Side-chain changes in an antibody Fv against a Phaeovulum glutaredoxin domain-containing protein

The target was a glutaredoxin domain-containing protein from Phaeovulum sp.: MATTKIDIYTRPGCGYCVAAKRLLVQHNLPFKEYDLSIPEHADALHQRAPQARTVPQIFVGALHIGGFDNLNQKLSGRQDKPQ

The starting Fv, numbered sequentially along each chain, was: VH: QVQLVQSGAEVKKPGSSVKVSCKASGGSITYNYISWVRQAPGQGLEWMGWILHKLGLRNYAQKFQGRVIITADESSNTAYMELNSLKSEDTAVYYCAKELHDPNTFVRTDDDEIKIIWGQGTMVTVSS VL: DIVLTQTPLSLPVSLGDQASISCRSSQSLVDYDGEIYLHWYLQKPGQSPKLLIYKVSNRASGVPDRFSGSGSGTDFTLKISRVEAEDLGVYFCSQEDENDKVTFGAGTKLELK

Co-folded model of the target and the binder:
């Protein structure tokens, strides 16, 4: 059975990283945090999203959601869901 | 105590559609993946797809792509699975299932316990 | 698509026997995070499936310690050290891939001789 796999890549002292984690908590979405000061985590982010140059970066499984603005847009409800 | 209660058994004709509901009590349906799994009589388990409602994400098994629609309604705390263009081989018990997590802990680790609950199942019979 | 092959499909036992069930995947189940999302379920007659073992070797809450899981890469095993009557039913392995798509093995029916 599928389990929730939300990953967030962060740096210490990053305001948008704090805001993104706060959004996830507000929406009761559990997540795993990867601190980029750890070289293995930085390598993993580079492999998963070679073009990403900012933090935070958020994933759901293999799906790259993007940064804080992308997460916020997805959580803003129906106006952000062109389906 | 989180429970998943599914809608009742249905008898359908080939070519029609079915929409099975899965209502959660004791916790929200929208926070985790809700999966749908079916089991034909005497057969194994077959995953159909999942929804993560809060993020507007869905994923379907290739076999059901184009025939299955998985939705959720937060106000009624209910998930739905609609299967279109029914055939006799769609006769099965349909289950919803969800992961449970501690509502007070949102930071996951590799050591976290995985807990899964299942609905009671909904028999759908497709016959001419 | 990842295929899970379970053997045997039927496993007749006497109560008190050790039982061993194999699940083999068509490709490595090691995810990008180094974790293996290979799970075991038990479905008793007339019931919904229940999670038994998660991530290869971890017993779900309330599962007796006579159940153990092991394996790596593509080859996984569920063992029951002393089969009890309540252990009878169909055992399924499952996996979830990096896109959270799920497949199941065909099942192994644990039944009395």

All structures and outcomes here were computed by a prediction model rather than measured, and real binding may differ.

Round 1. Heavy W50F/L55R was predicted to bind much more weakly than the starting design, which remained the parent. Heavy Trp50 had only grazed target Ala2, whereas heavy Leu55 had rested against target Leu29 and Leu75. The variant could not be placed reliably, so its contacts were unknown. Putting a charged arginine against leucines was a plausible cost, though the smaller ring at position 50 may also have mattered.

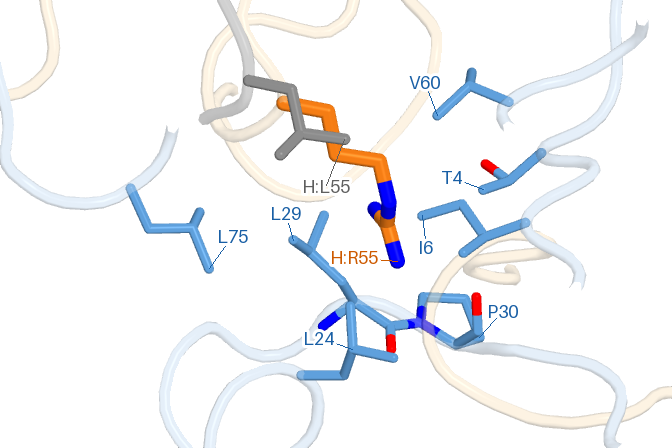
Heavy L55R, overlaid on the parent's pose near target Leu29, Val60 and Leu75, with the old side chain gray, the new one orange and target residues blue. Dashes in these pictures mark polar contacts in a single prediction; only those that persist from model to model count as bonds in the text.

Round 2. With heavy H101S/R108D, the modelled interface deteriorated sharply, and the pair was dropped. Heavy Arg108 had lain against target Pro30 and Phe31, paired backbones with Phe31 and hydrogen-bonded to the Thr4 backbone. Aspartate kept only a faint contact with Phe31, while serine at heavy 101 largely gave up the histidine's packing against Pro30. A new salt bridge from light Asp31 to target Lys5 apparently could not compensate for loosening CDR-H3.

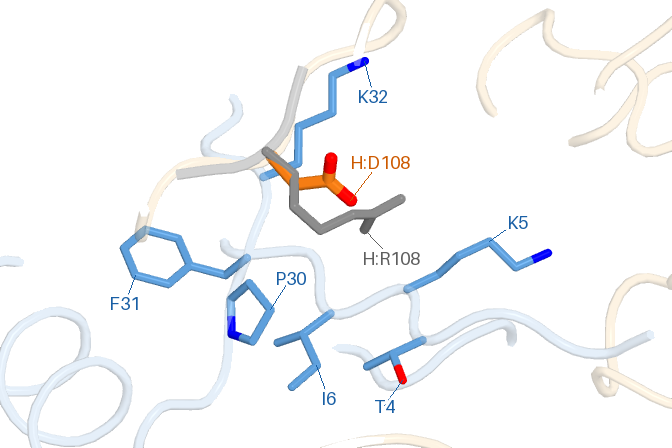
Heavy R108D beside target Thr4, Pro30, Phe31 and Lys32.

Round 3. Heavy Y31N with light Y32F was predicted to be beneficial and became the parent. Heavy Asn31 still touched target Asn28 but lacked the tyrosine's hydrogen bond to it and its contact with His27. Light Phe32 stayed against target Arg48 and, having no hydroxyl, lost the hydrogen bond to Asp7. Since contacts were only lost, they did not explain the gain.

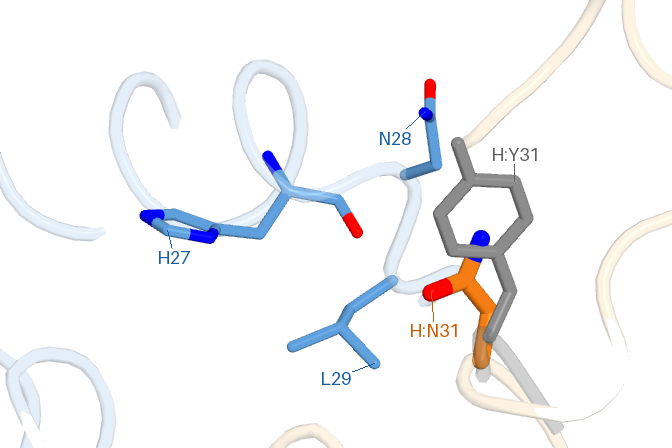
Heavy Y31N beside target His27, Asn28 and Leu29.

Round 4. Heavy Y33A/R108E was expected to be a weaker binder and was not kept. Heavy Tyr33 had covered target Ala2, Thr3, Thr4 and Val60, with a hydrogen bond from its backbone to Thr4; alanine scarcely reached Thr4. Heavy Glu108 preserved the packing and backbone pairing around target Phe31 but lost the bond to the Thr4 backbone, as did heavy Glu99. Both changes probably weakened the hold on the target's N-terminal segment.

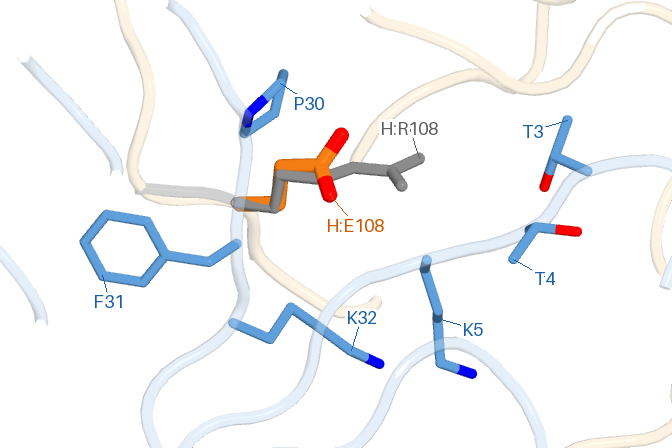
Heavy R108E with target Thr4, Pro30 and Phe31.

Round 5. Predicted binding was improved by heavy N32G with light E98N, and both were carried forward. Heavy position 32 made only marginal contact before and after, and light Asn98 retained the glutamate's backbone pairing with target Ala62. The gains lay elsewhere: heavy Leu52 met target Val60, heavy His101 hydrogen-bonded to target Thr4, and light Asp31 formed a salt bridge with target Lys5. Glycine's flexibility or the removal of a charge may have let the loops settle differently.

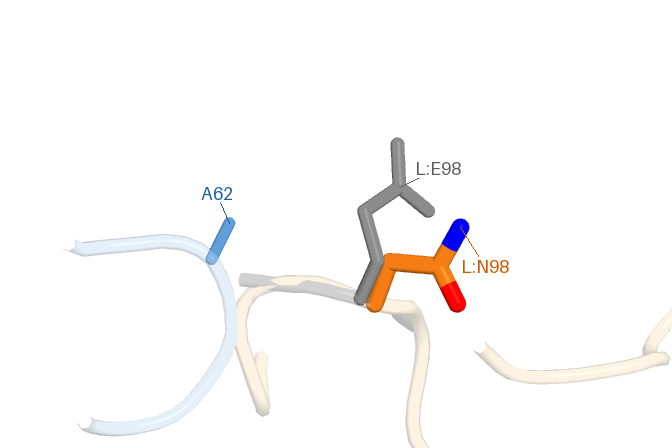
Light E98N next to target Ala62.

Round 6. Heavy K54I with light V102Y was predicted to be strongly deleterious, so the parent stood. Heavy Ile54 touched target His27 and Leu29 as lysine had. Light Tyr102 kept the valine's contacts with target Met1 and Ala2 and added a hydrogen bond to the Ala2 backbone. Other bonds formed too, but heavy Tyr33 lost its backbone bond to target Thr4 and its contact with Val60, and heavy Asn31 left target Asn28. The bulky new ring may have shifted the target's N-terminus, although its effect was not isolated.

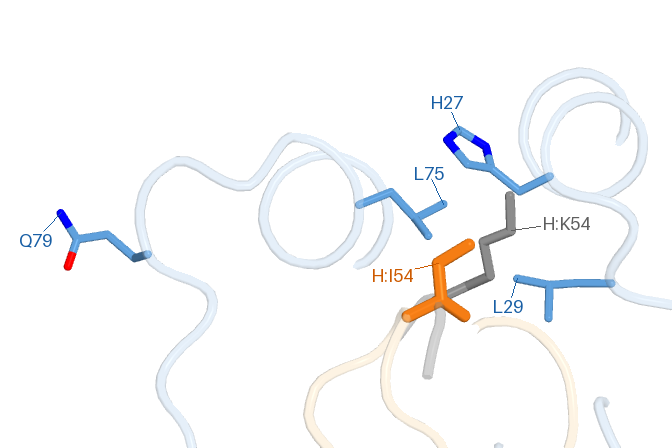
Heavy K54I among target His27, Leu29, Leu75 and Gln79.

Round 7. Light F32I/D33L left predicted binding essentially unchanged and was not adopted. Light Phe32 had touched target Arg48 and Ala62, while isoleucine met Ala44, Gln47 and Arg48. Light Leu33 stayed against target Tyr34 and exchanged the aspartate's salt bridge to Lys32 for contact with Ala44. Polar links to target Thr4 and Lys5 also disappeared, so the added packing may simply have balanced the losses.

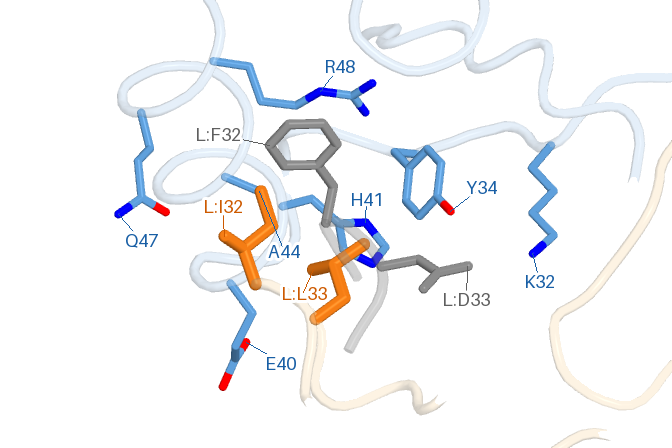
Light F32I/D33L with target Lys32, Tyr34, Ala44, Gln47 and Arg48.

Round 8. Heavy G56Q with light E96N was predicted to bind more weakly and was set aside. Heavy Gln56 reached target Gly77 and bonded to the Lys74 backbone, where glycine had merely brushed Asp80. Light Glu96, however, had lain along target Met1 to Thr3, hydrogen-bonded to the backbone and side chain of Thr3, and formed a salt bridge with Lys5. The shorter, neutral asparagine touched only Ala2, a loss that probably outweighed the new heavy-chain contacts.

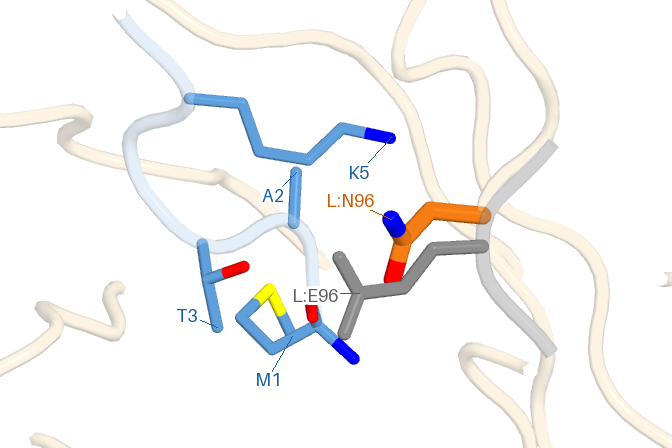
Light E96N beside target Met1, Ala2, Thr3 and Lys5.

Round 9. Heavy N31Y with light F32Y reduced predicted binding, and the parent was retained. Heavy Tyr31 contacted target Asn28 just as asparagine had. Light Tyr32 kept target Arg48 and regained the hydrogen bond to Asp7, but lost Ala62. This reversal of round 3 agreed with the earlier result without separating the positions. One possibility was that the bond to Asp7 did not repay the cost of stripping water from its partners.

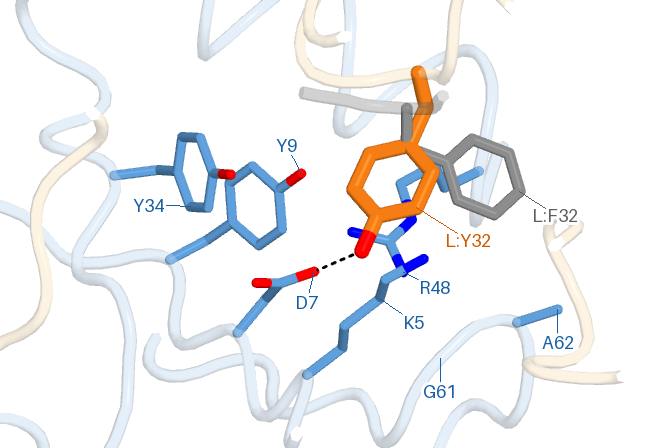
Light F32Y near target Asp7, Arg48 and Ala62.

Round 10. Heavy Y33L with light D100L was expected to be a stronger binder and became the parent. Heavy Leu33 gave up target Val60 but preserved the packing along Ala2 to Thr4 and the backbone hydrogen bond, which alanine had failed to do. Light Leu100 lost the aspartate's salt bridge to target Lys5, yet still lay against that residue and extended to Val60 and Gly61. Nonpolar coverage seemed to suit this patch, perhaps because light Asp31 still paired with the lysine's charge.

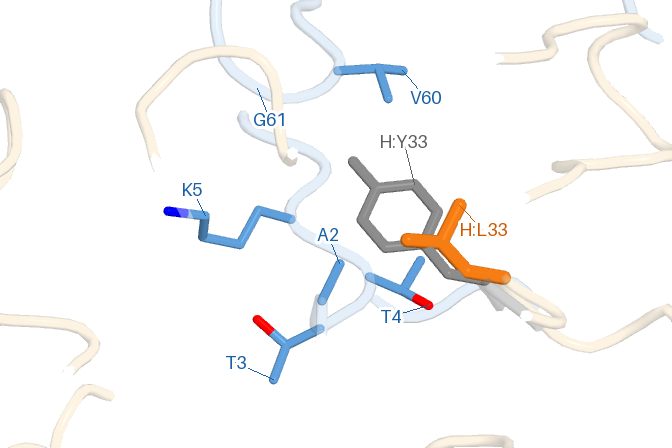
Heavy Y33L with target Ala2, Thr3, Thr4 and Val60.

Round 11. Light F32A/N98V was predicted to be neutral, leaving the parent in place. Light Ala32 had no consistent contact where phenylalanine had leaned on target Arg48. Light Val98 kept the backbone pairing with target Ala62 and added packing there. Either the effects cancelled or the Arg48 contact mattered little. Being a main-chain interaction, the Ala62 bond had now accommodated glutamate, asparagine and valine.

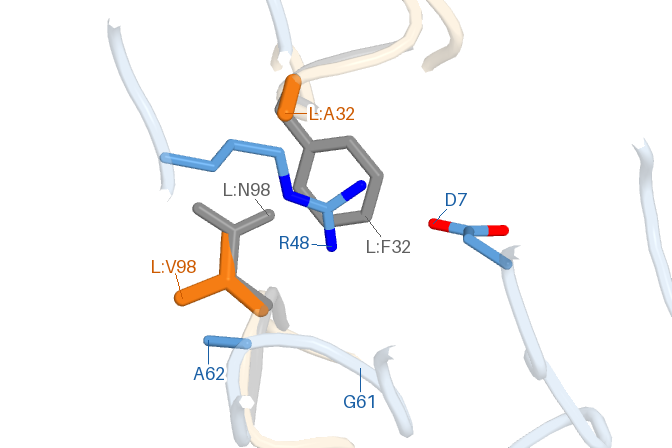
Light F32A/N98V with target Asp7, Arg48, Gly61 and Ala62.

Round 12. Heavy L55Y/I114A greatly reduced predicted binding and was discarded. In the parent, heavy Leu55 sat against target Leu29 and Leu75, and heavy Ile114 against target Thr3. No dependable arrangement emerged for the variant. As this had also happened in round 1, Leu55 looked like a close-fitting hydrophobic anchor, although each replacement had come with another change.

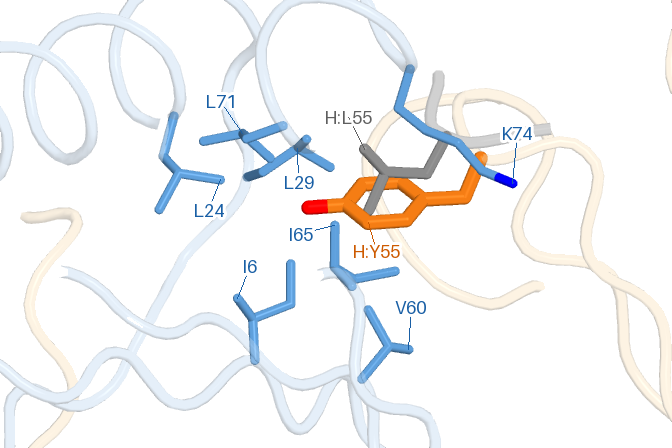
Heavy L55Y near target Leu29, Val60, Ile65 and Leu71.

Round 13. Predicted binding was about the same with heavy R108Y and light F32Y, and neither was kept. Heavy Tyr108 lost the arginine's bond to target Thr4 and its packing against Phe31, but maintained the Pro30 contact and backbone pairing. Light Tyr32 added target Ala62 to the Arg48 contact, this time without bonding to Asp7. Heavy 108 thus appeared not to require a positive charge, though new light-chain bonds to target Lys32 may have compensated.

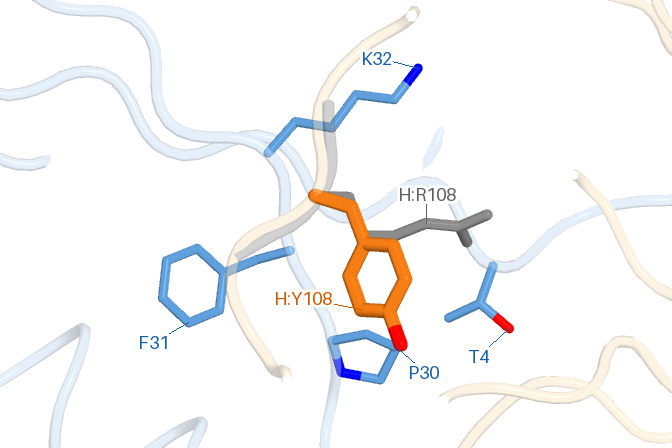
Heavy R108Y beside target Thr4, Pro30, Phe31 and Lys32.

Round 14. The modelled interface deteriorated with heavy L57A/F106W, so the parent stayed. Heavy Ala57 hardly reached target Val60 and Leu63, which leucine had covered. Heavy Trp106 kept the contacts with target Val25 and Asn28 and the backbone pairing with Phe31, while shifting its packing from Phe31 to Leu29. The lost hydrophobic contact at position 57 seemed the likelier cause, but the larger ring could not be cleared.

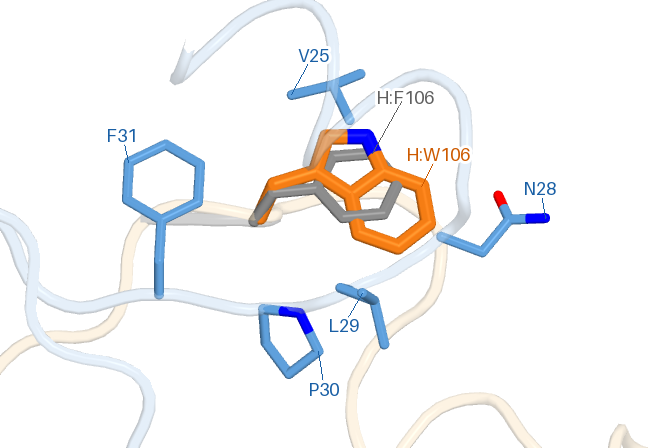
Heavy F106W among target Val25, Asn28, Leu29 and Phe31.

Round 15. Heavy L57W with light L100T was expected to be a much weaker binder and was rejected. Heavy Trp57 still met target Leu63 but touched Lys74 in place of Val60. Light Thr100 retained only target Lys5, losing Val60 and Gly61. Both changes withdrew a leucine from Val60, which may explain the size of the drop.

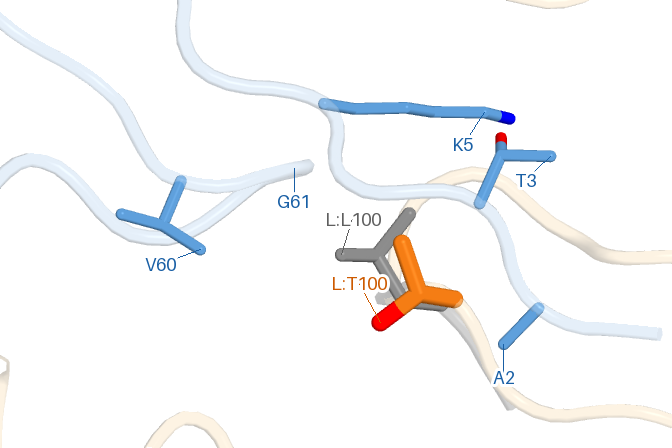
Light L100T near target Lys5, Val60 and Gly61.

Round 16. Heavy N31S with light Y37F was predicted to be neutral and was not carried forward. Heavy Ser31 made less contact with target Asn28 than asparagine had, while light Phe37 rested against target Lys5 like the tyrosine, suggesting that the hydroxyl was dispensable. Light Asp33 gained bonds to target Lys32 and Tyr34, and heavy Lys54 lost one to the target His27 backbone, with no evident net effect.

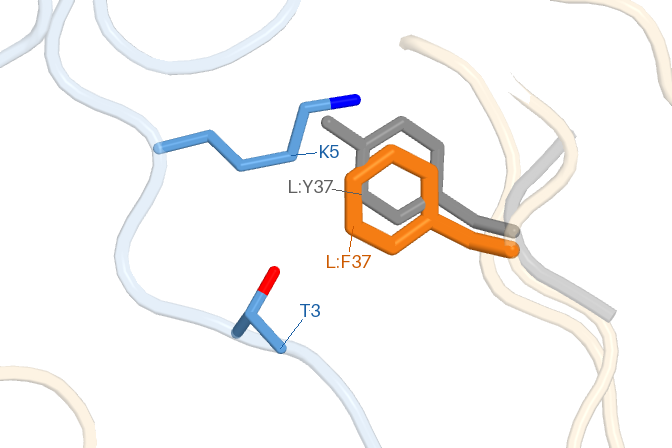
Light Y37F beside target Thr3 and Lys5.

The best design came from round 10, carried heavy Y31N/N32G/Y33L and light Y32F/E98N/D100L, and was predicted to bind far more tightly than the start: VH: QVQLVQSGAEVKKPGSSVKVSCKASGGSITNGLISWVRQAPGQGLEWMGWILHKLGLRNYAQKFQGRVIITADESSNTAYMELNSLKSEDTAVYYCAKELHDPNTFVRTDDDEIKIIWGQGTMVTVSS VL: DIVLTQTPLSLPVSLGDQASISCRSSQSLVDFDGEIYLHWYLQKPGQSPKLLIYKVSNRASGVPDRFSGSGSGTDFTLKISRVEAEDLGVYFCSQEDNNLKVTFGAGTKLELK

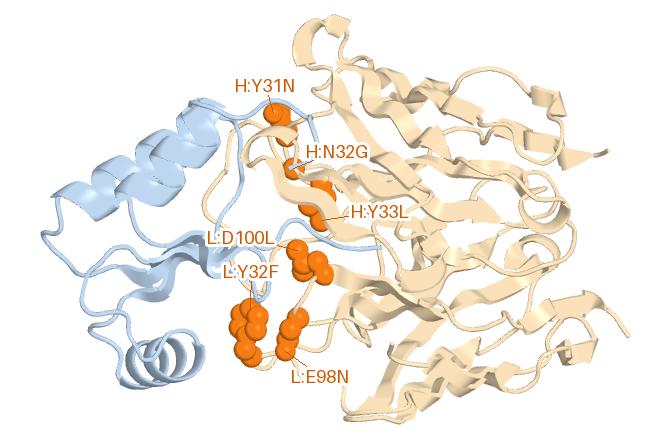
The final complex, with the target pale blue, the binder pale orange and side chains that differ from the start as orange spheres.

The predictions favored a binder that enclosed the target's N-terminus, although paired changes made each positional preference an inference. In the confidently modelled final interface, heavy Val37, Ile116 and Trp118 and light Val102 surrounded target Met1. The next few target residues were held by a medium-sized hydrophobic side chain at heavy 33 and by hydrogen bonds from light Glu96, heavy Glu99 and heavy His101, with light Asp31 countering target Lys5.

They also favored leucines at heavy 55, heavy 57 and light 100 against the nonpolar surface of target Leu29, Val60, Leu63 and Leu75. Heavy 106 and 108 paired backbones with target Phe31, with arginine or tyrosine accepted at 108, and light 98 did the same with target Ala62. Light 32 and 98 tolerated varied side chains, while small polar residues suited heavy 31.

The predictions argued against acidic residues at heavy 108, truncating heavy 33 or light 96, a bulky ring at light 102, and replacing those leucines with polar, tiny or aromatic side chains. Extra hydrogen bonds did not rescue predicted binding when these central contacts were disturbed.